# Substitutions in a minibinder against a sulfotransferase domain protein

The target is a sulfotransferase domain protein from Pseudomonadota.

Target sequence: MTRPHSIAEMQAVDQLFVTQASLRRGLEYQPDTSDIFISPYAKCGTTWMQQIVHGLRTGGSMDFDEITQVVPWLELAWDMGADVNAPQVATPRAFKSHLGWDDIPKGGRYITVLRDPLDAMISLFNFLDGWRFEAGSISLADFADYYLDRAESNNYWTHAASWWRQRMRPEVLLLSFEGLKKNLPGTVARVADFMGVADNPDLREIATRQAGFDFMKTHGTQFDDHLLRAARDEACGLLPGGTATKVATGKIGAGKPLISADIRASFDARWQEVMTAEFGLSSYQALLSALDQHNHAGR

Starting binder sequence: FNSKKDLRPLVDYFLEEGMEELRESFGLTDEEAAAVRKALEELKAKKGGEPIDAWDLRDALKDAPESLQNKVDTFIF

Co-folded model of the target and the binder:
């Protein structure tokens, strides 16, 4: 058994990571009205939001080996041996997900974080390189084509559109990764208000500090999915020890490390086909501007 | 988060042959490109032969334009 060397081989592994049984169990979950679902597309800030929500609901507890143990991934929970209906270490219950609006169980509260689609794609490539595929064996350009060619039911643009369409719902909070970076304290305050946490400056200060880069860097093993990977590697047929370290020590990636103008144009075209066509949003930057106006108006 | 990757090959690529590509991709001015080159050279000197992780690169490029900082963040987040 070898680590995947092609997009097709990587996709075969991906299909085993979350089993159909686990996905079905997640989709069948019946939310309580207080439940919080954190459902960005992959690599758009899910882990960061898990830390914020958990910090706010617990008063800053770091009592976990890995954040997904305490804020479980809805789709994967069954494969991890977790019961999505079980009490969690704190209330309200919170879940990580990557589902779009149409698929996610209804009846709870929802936080989605959007991110520049090129940055999300590159972050996903960097995350998988050396784990889901042999380090350096898939070029960034080939991965970008794969990302553009994902199924209509499950790709960045349809996921973003599904959540943007719901932005006026009181149970839906839309945020941006770039907004979190620019104003973490303001983001924490908005999440606290959305969750119905009392106006507690000490709690908000603790949650903000523990979601800061310096803090999360120092506690990096609580946020890097190493336990989640170890639990699922065998089921995927992956050898243990897939790490970013292997990628860096002697392999230069296939192809250039930056996206081409052609790939950028293809991403722009997909944005126009989906987000511009339905919402008149000319670009991701236009979405960021509209989101800032929306969120300030809803103070 | 995925910050354990050794980015020395990437830094070497940009210093040896990829600076014009970096400059064009991020719209760097002459002054900005020179500052990025200097920051990468200083980072290599500081690390010697040791791995360069994504946090090292982020610190070295903390004064670079936002678009380049966002690219560096894709190795962490």

All structures and effects on binding described here are computed predictions, not measurements.

## Trial 1

The parent, meaning the best design so far, is initially the starting binder. It receives K to L at position 5 and D to Y at position 6. Binder loop residue K5 forms a salt bridge with target D129 and hydrogen-bonds to the N126 backbone; binder D6 has no stable contact. Introducing the pair sharply decreases predicted affinity. No reliable binding pose emerges, possibly because leucine cannot replace lysine's polar interactions.

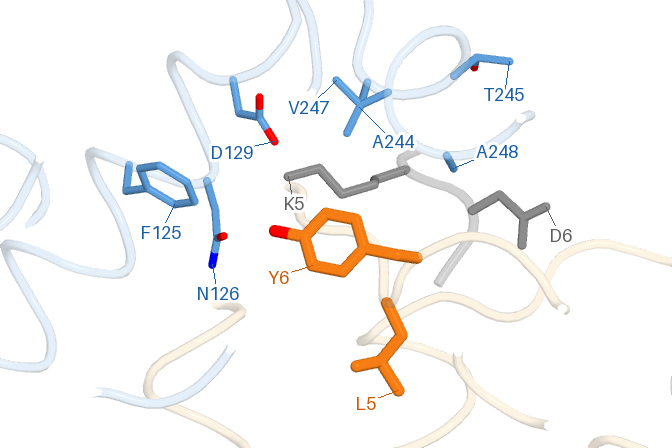
Binder L5 and Y6 (orange) and the old side chains (gray), overlaid on the parent's pose near target N126 and D129 (blue). These views use one predicted model apiece and draw its polar contacts as dashes; only those that persist from model to model count as bonds in the text.

## Trial 2

Helix 5 receives K to E at position 71 and T to E at position 74. Both original residues touch target I122, and T74 also contacts target D119, S123 and N126. If tested, this variant should come out far behind the parent. The binder shifts, and its E74 lies near target D119, suggesting charge repulsion.

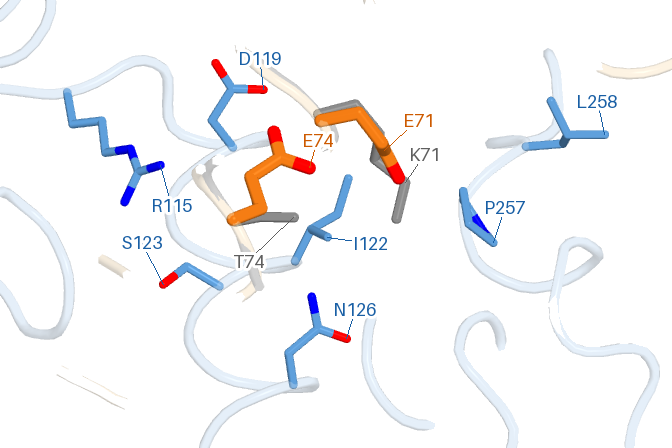
Binder substitutions E71 and E74 near target D119, I122 and P257.

## Trial 3

The substitutions are F to Y at position 1 and L to N at position 22. Binder F1 rests against target M216 and F223, while binder L22 grazes target L258. Swap these in and the predicted result is a much weaker binder. Y1 keeps those contacts and adds target T47, but binder F14, E21 and N22 all leave target L258, which may account for the loss.

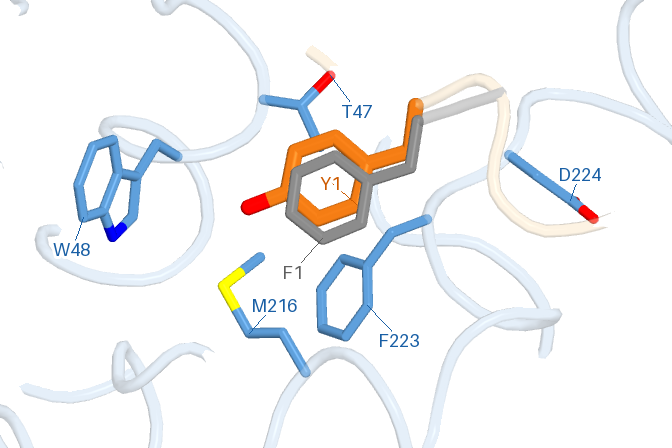
Binder substitution Y1 near target T47, M216 and F223.

## Trial 4

This trial combines F to H at position 14 with T to N at position 74. Binder F14 covers target P257 and L258, and binder T74 sits against target D119, I122 and S123. Introducing both greatly lowers computed affinity. N74 gains hydrogen bonds to target R115 and D119, but the pose moves and helix 1 leaves target P257. Lost nonpolar packing probably outweighs the new bonds.

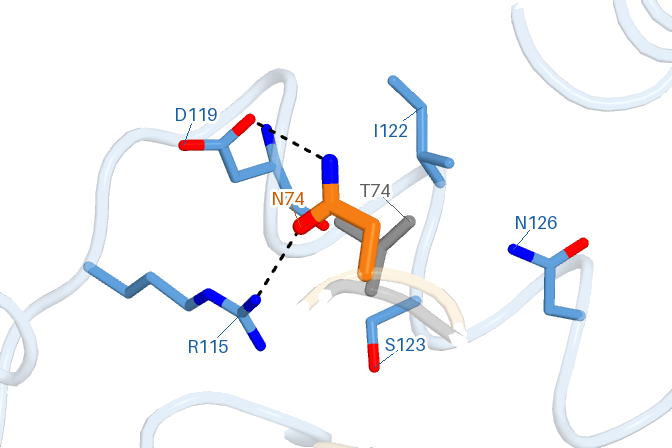
Binder substitution N74 near target R115, D119 and N126.

## Trial 5

The binder receives D to K at position 59 and D to N at position 73. D59 has no consistent partner, whereas D73 forms a salt bridge with target K181. If tested, the pair should fall well behind the parent. The binder cannot be placed confidently. Neutralizing D73 may be responsible, although the charge reversal could also contribute.

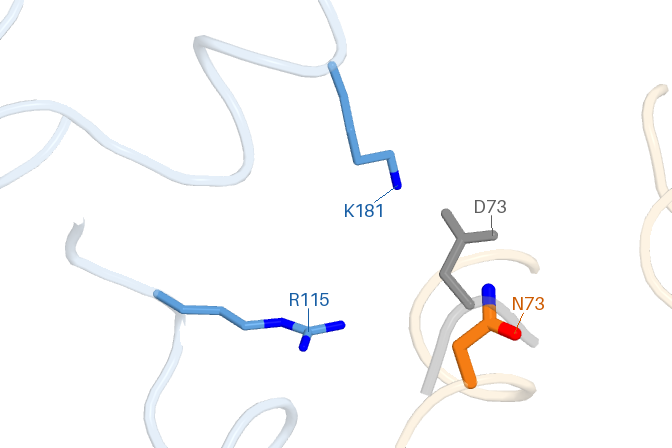
Binder substitution N73, overlaid on the parent's pose near target R115 and K181.

## Trial 6

Helix 2 receives S to A at position 25, where serine lightly contacts target L258. Swap in alanine and the binder is predicted to end up stronger, making this the new parent. A25 only brushes target L258 and R264, so contacts explain little. Alanine's preference for helices may help.

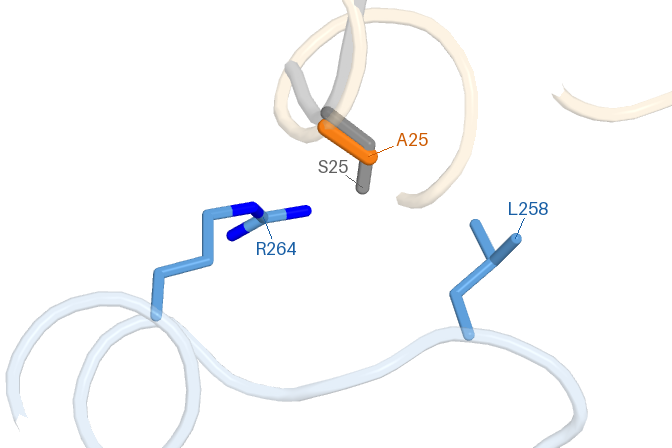
Binder substitution A25 near target L258 and R264.

## Trial 7

The substitutions are F to L at position 1 and F to Y at position 75. Binder F1 contacts target M216 and F223, and binder F75 lies against target N126. Introducing them strongly decreases predicted affinity. The model finds no dependable pose, perhaps because leucine cannot reproduce the packing of the terminal ring, though this trial cannot separate the two changes.

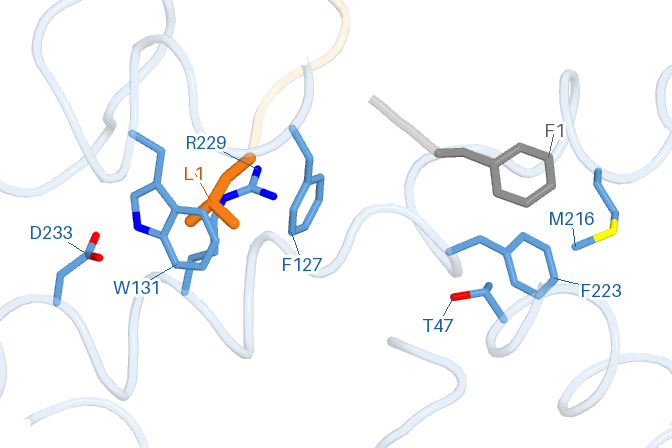
Binder substitution L1, overlaid on the parent's pose near target M216 and F223.

## Trial 8

D to E at position 73 lengthens the binder side chain that pairs with target K181. If tested, it should come out far behind the parent. The salt bridge survives, but contacts with target A244, I252 and L258 are lost elsewhere. Charge alone appears insufficient, and the extra length may disturb the wider fit.

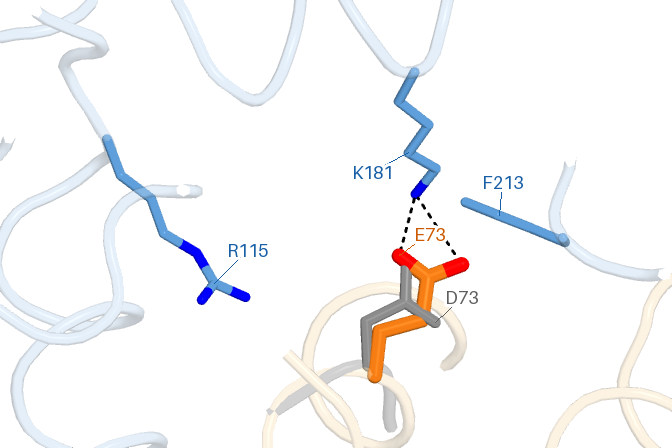
Binder substitution E73 near target R115, K181 and F213.

## Trial 9

This trial pairs E to I at position 21 with W to N at position 55. Binder E21 touches target L258, and binder W55, in helix 4, lies against target F213 and K217. Swap in both and the expected result is a far weaker binder. Its placement becomes uncertain; losing tryptophan's broad packing surface is one plausible cause.

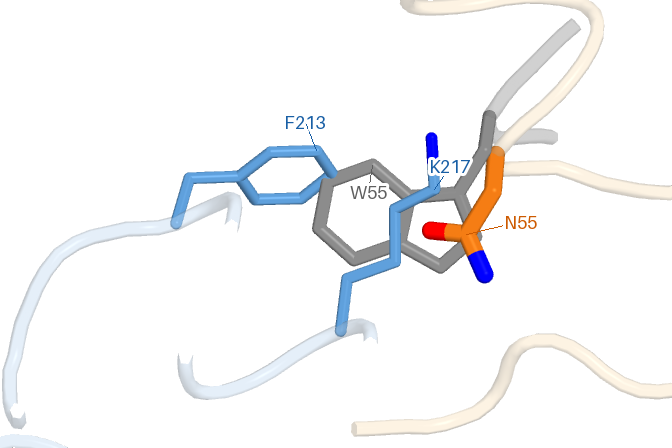
Binder substitution N55 near target F213 and K217.

## Trial 10

The binder's N-terminal loop receives N to Q at position 2, where asparagine contacts target F127. Introducing glutamine markedly reduces modelled affinity. Q2 only skims target N126 and F127, the pose shifts, and binder L10 leaves target P257. The longer amide probably fits this space poorly.

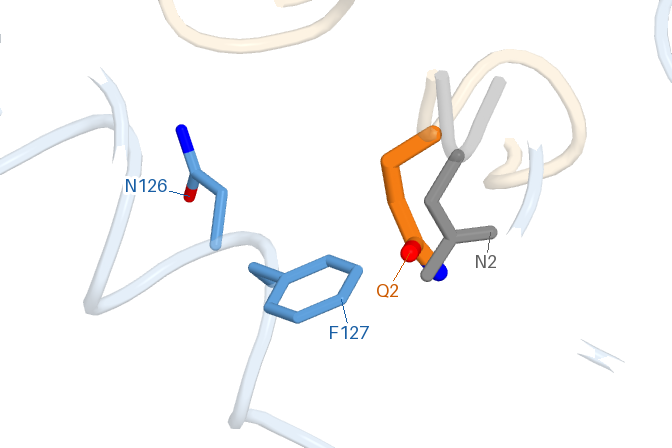
Binder substitution Q2 near target N126 and F127.

## Trial 11

F to M at position 1 replaces the binder ring lying against target M216 and F223. If tested, this variant should trail the parent by a wide margin. As with leucine, no trustworthy pose results, suggesting that the site needs aromatic shape as well as hydrophobicity.

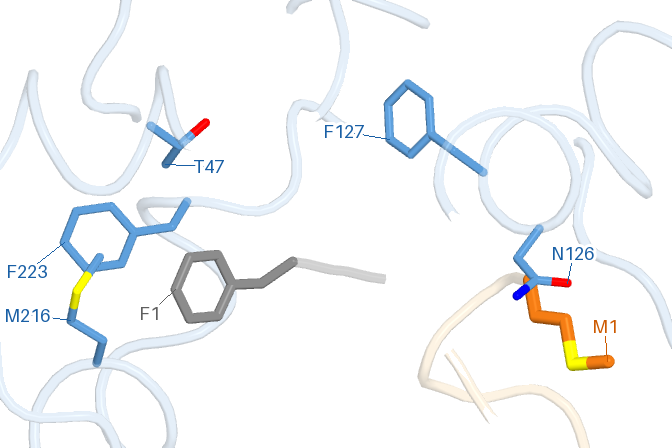
Binder substitution M1, overlaid on the parent's pose near target M216 and F223.

## Trial 12

Helix 2 receives E to T at position 21, where glutamate leans on target L258. Swap in threonine and predicted binding ends up much weaker. T21 meets target I259 instead, and binder L10, Y13 and F14 leave target P257 as the pose shifts. A short, branched residue may lack the necessary reach, which could also apply to isoleucine in trial 9.

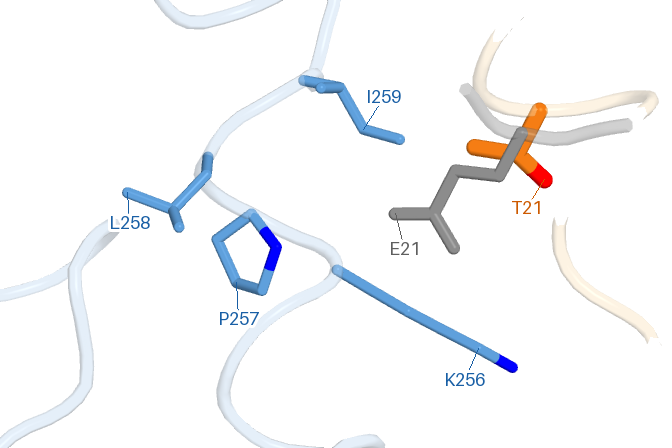
Binder substitution T21 near target P257, L258 and I259.

## Trial 13

The substitutions are F to G at position 14 and N to D at position 70. Binder F14 covers target P257 and L258, while binder N70 hydrogen-bonds to target K181. Introducing both steeply decreases predicted affinity. In the shifted pose, D70 forms a salt bridge with target K181 but approaches negatively charged target D119, and G14 makes no lasting contact. Both repulsion and lost packing may contribute.

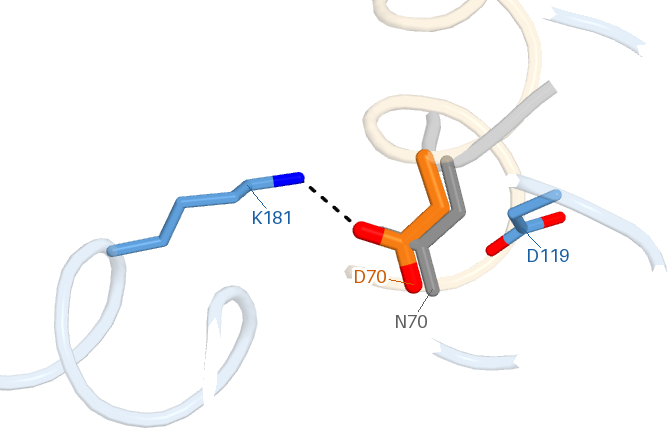
Binder substitution D70 near target D119 and K181.

## Trial 14

The binder receives Y to F at position 13 and D to I at position 59. Y13 contacts target I252 and P257 in the parent; D59 has no regular partner. If tested, the pair should finish far behind the parent. F13 merely grazes target G255, as I59 does target K217. Reduced packing against the target loop is a possible explanation.

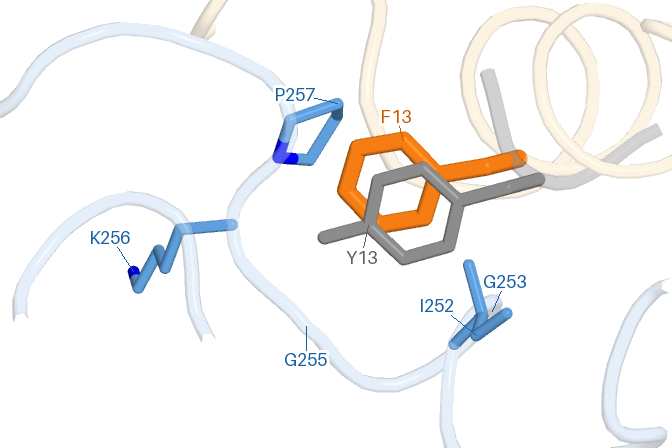
Binder substitution F13 near target I252, G255 and P257.

## Trial 15

This trial combines Y to K at position 13 with F to L at position 77. Binder Y13 touches target I252 and P257, and the binder's C-terminal F77 sits against target F177 and F213. Swap in both and the modelled binder ends up far weaker. K13 hydrogen-bonds to the target I252 backbone but loses P257, while L77 keeps its predecessor's contacts and adds target W48. Position 13 therefore seems the likelier cause.

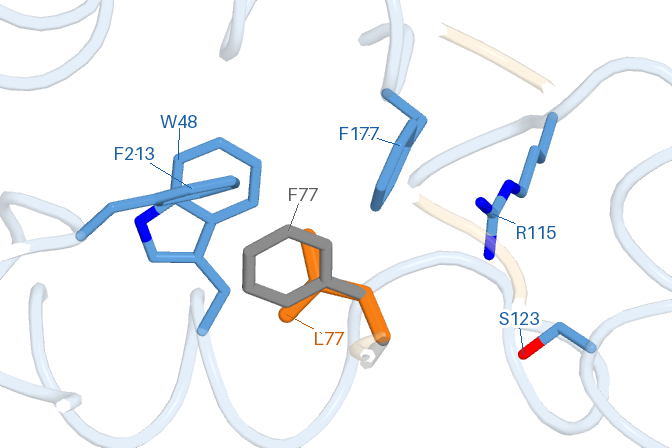
Binder substitution L77 near target W48, F177 and F213.

## Trial 16

Helix 5 receives K to W at position 71 and F to Y at position 75, whose original residues contact target I122 and N126, respectively. Introducing the pair increases predicted affinity, and both are carried forward. Those contacts persist, and W71 also reaches target L258. Its large ring may usefully span the nonpolar side chains, although neither substitution is tested alone.

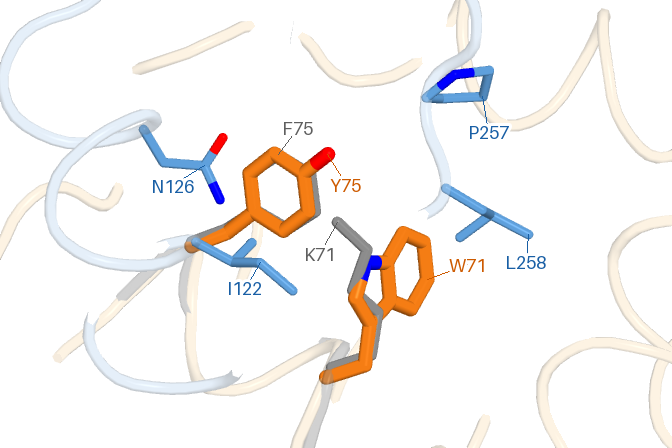
Binder substitutions W71 and Y75 near target I122, N126 and L258.

## Trial 17

The substitutions are F to Y at position 26 and F to L at position 77. Binder F26 contacts target L258, and binder F77 contacts target F177 and F213. If tested, this variant should come out ahead of the parent, and both changes are kept. The existing contacts at both positions remain, L77 adds target W48, and binder L22 settles against target L258, though binder N2 leaves target F127. The added nonpolar packing may explain the gain, which also supports blaming K13 in trial 15.

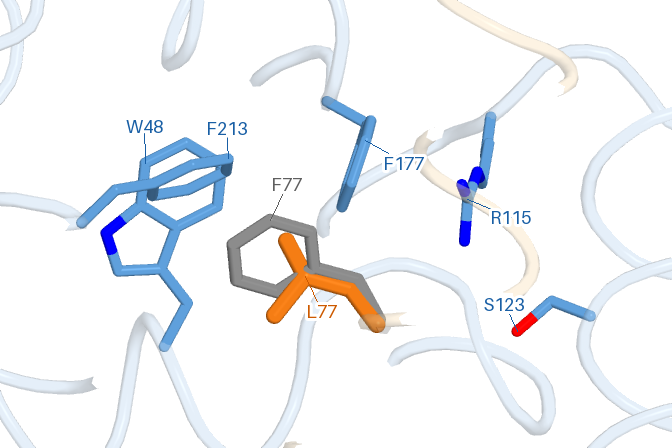
Binder substitution L77 near target W48, F177 and F213.

## Final design and target preferences

The best design comes from trial 17 and is predicted to bind far better than the starting binder. It carries the substituted residues A25, Y26, W71, Y75 and L77.

Final binder sequence: FNSKKDLRPLVDYFLEEGMEELREAYGLTDEEAAAVRKALEELKAKKGGEPIDAWDLRDALKDAPESLQNWVDTYIL

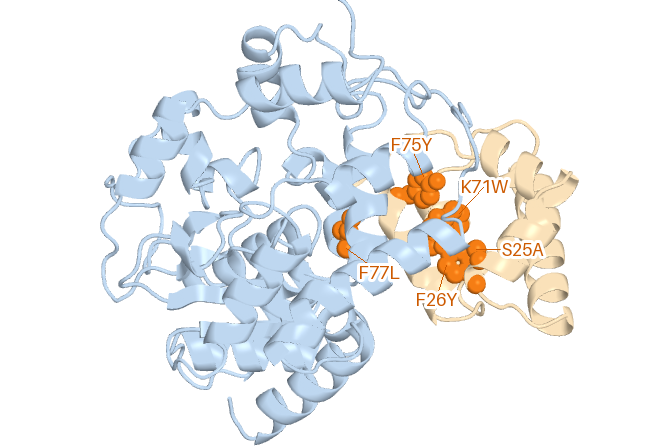
The final complex, with the target pale blue, the binder pale orange and the substituted side chains as orange spheres.

The predictions favor broad, largely nonpolar coverage of the target loop around P257 and L258. Binder L10, Y13 and F14 supply it from helix 1, joined by the long E21 side chain, L22, small A25 and aromatic Y26 from helix 2, and W71 from helix 5. They also favor phenylalanine at binder position 1 against target M216 and F223, tryptophan at 55 against target F213, and leucine at 77 among target W48, F177 and F213.

The preferred polar contacts join binder K5 to target D129, binder N70 and the short acidic D73 to target K181, and small, neutral binder T74 to target N126, which binder Y75 also touches. The predictions argue against removing the rings at positions 1, 13, 14 and 55, placing acids near target D119, lengthening binder N2 or D73, or shortening binder E21. Several of these preferences rest on paired substitutions, but a recurring pattern is that a new hydrogen bond or salt bridge does not rescue a variant that loses packing against target P257.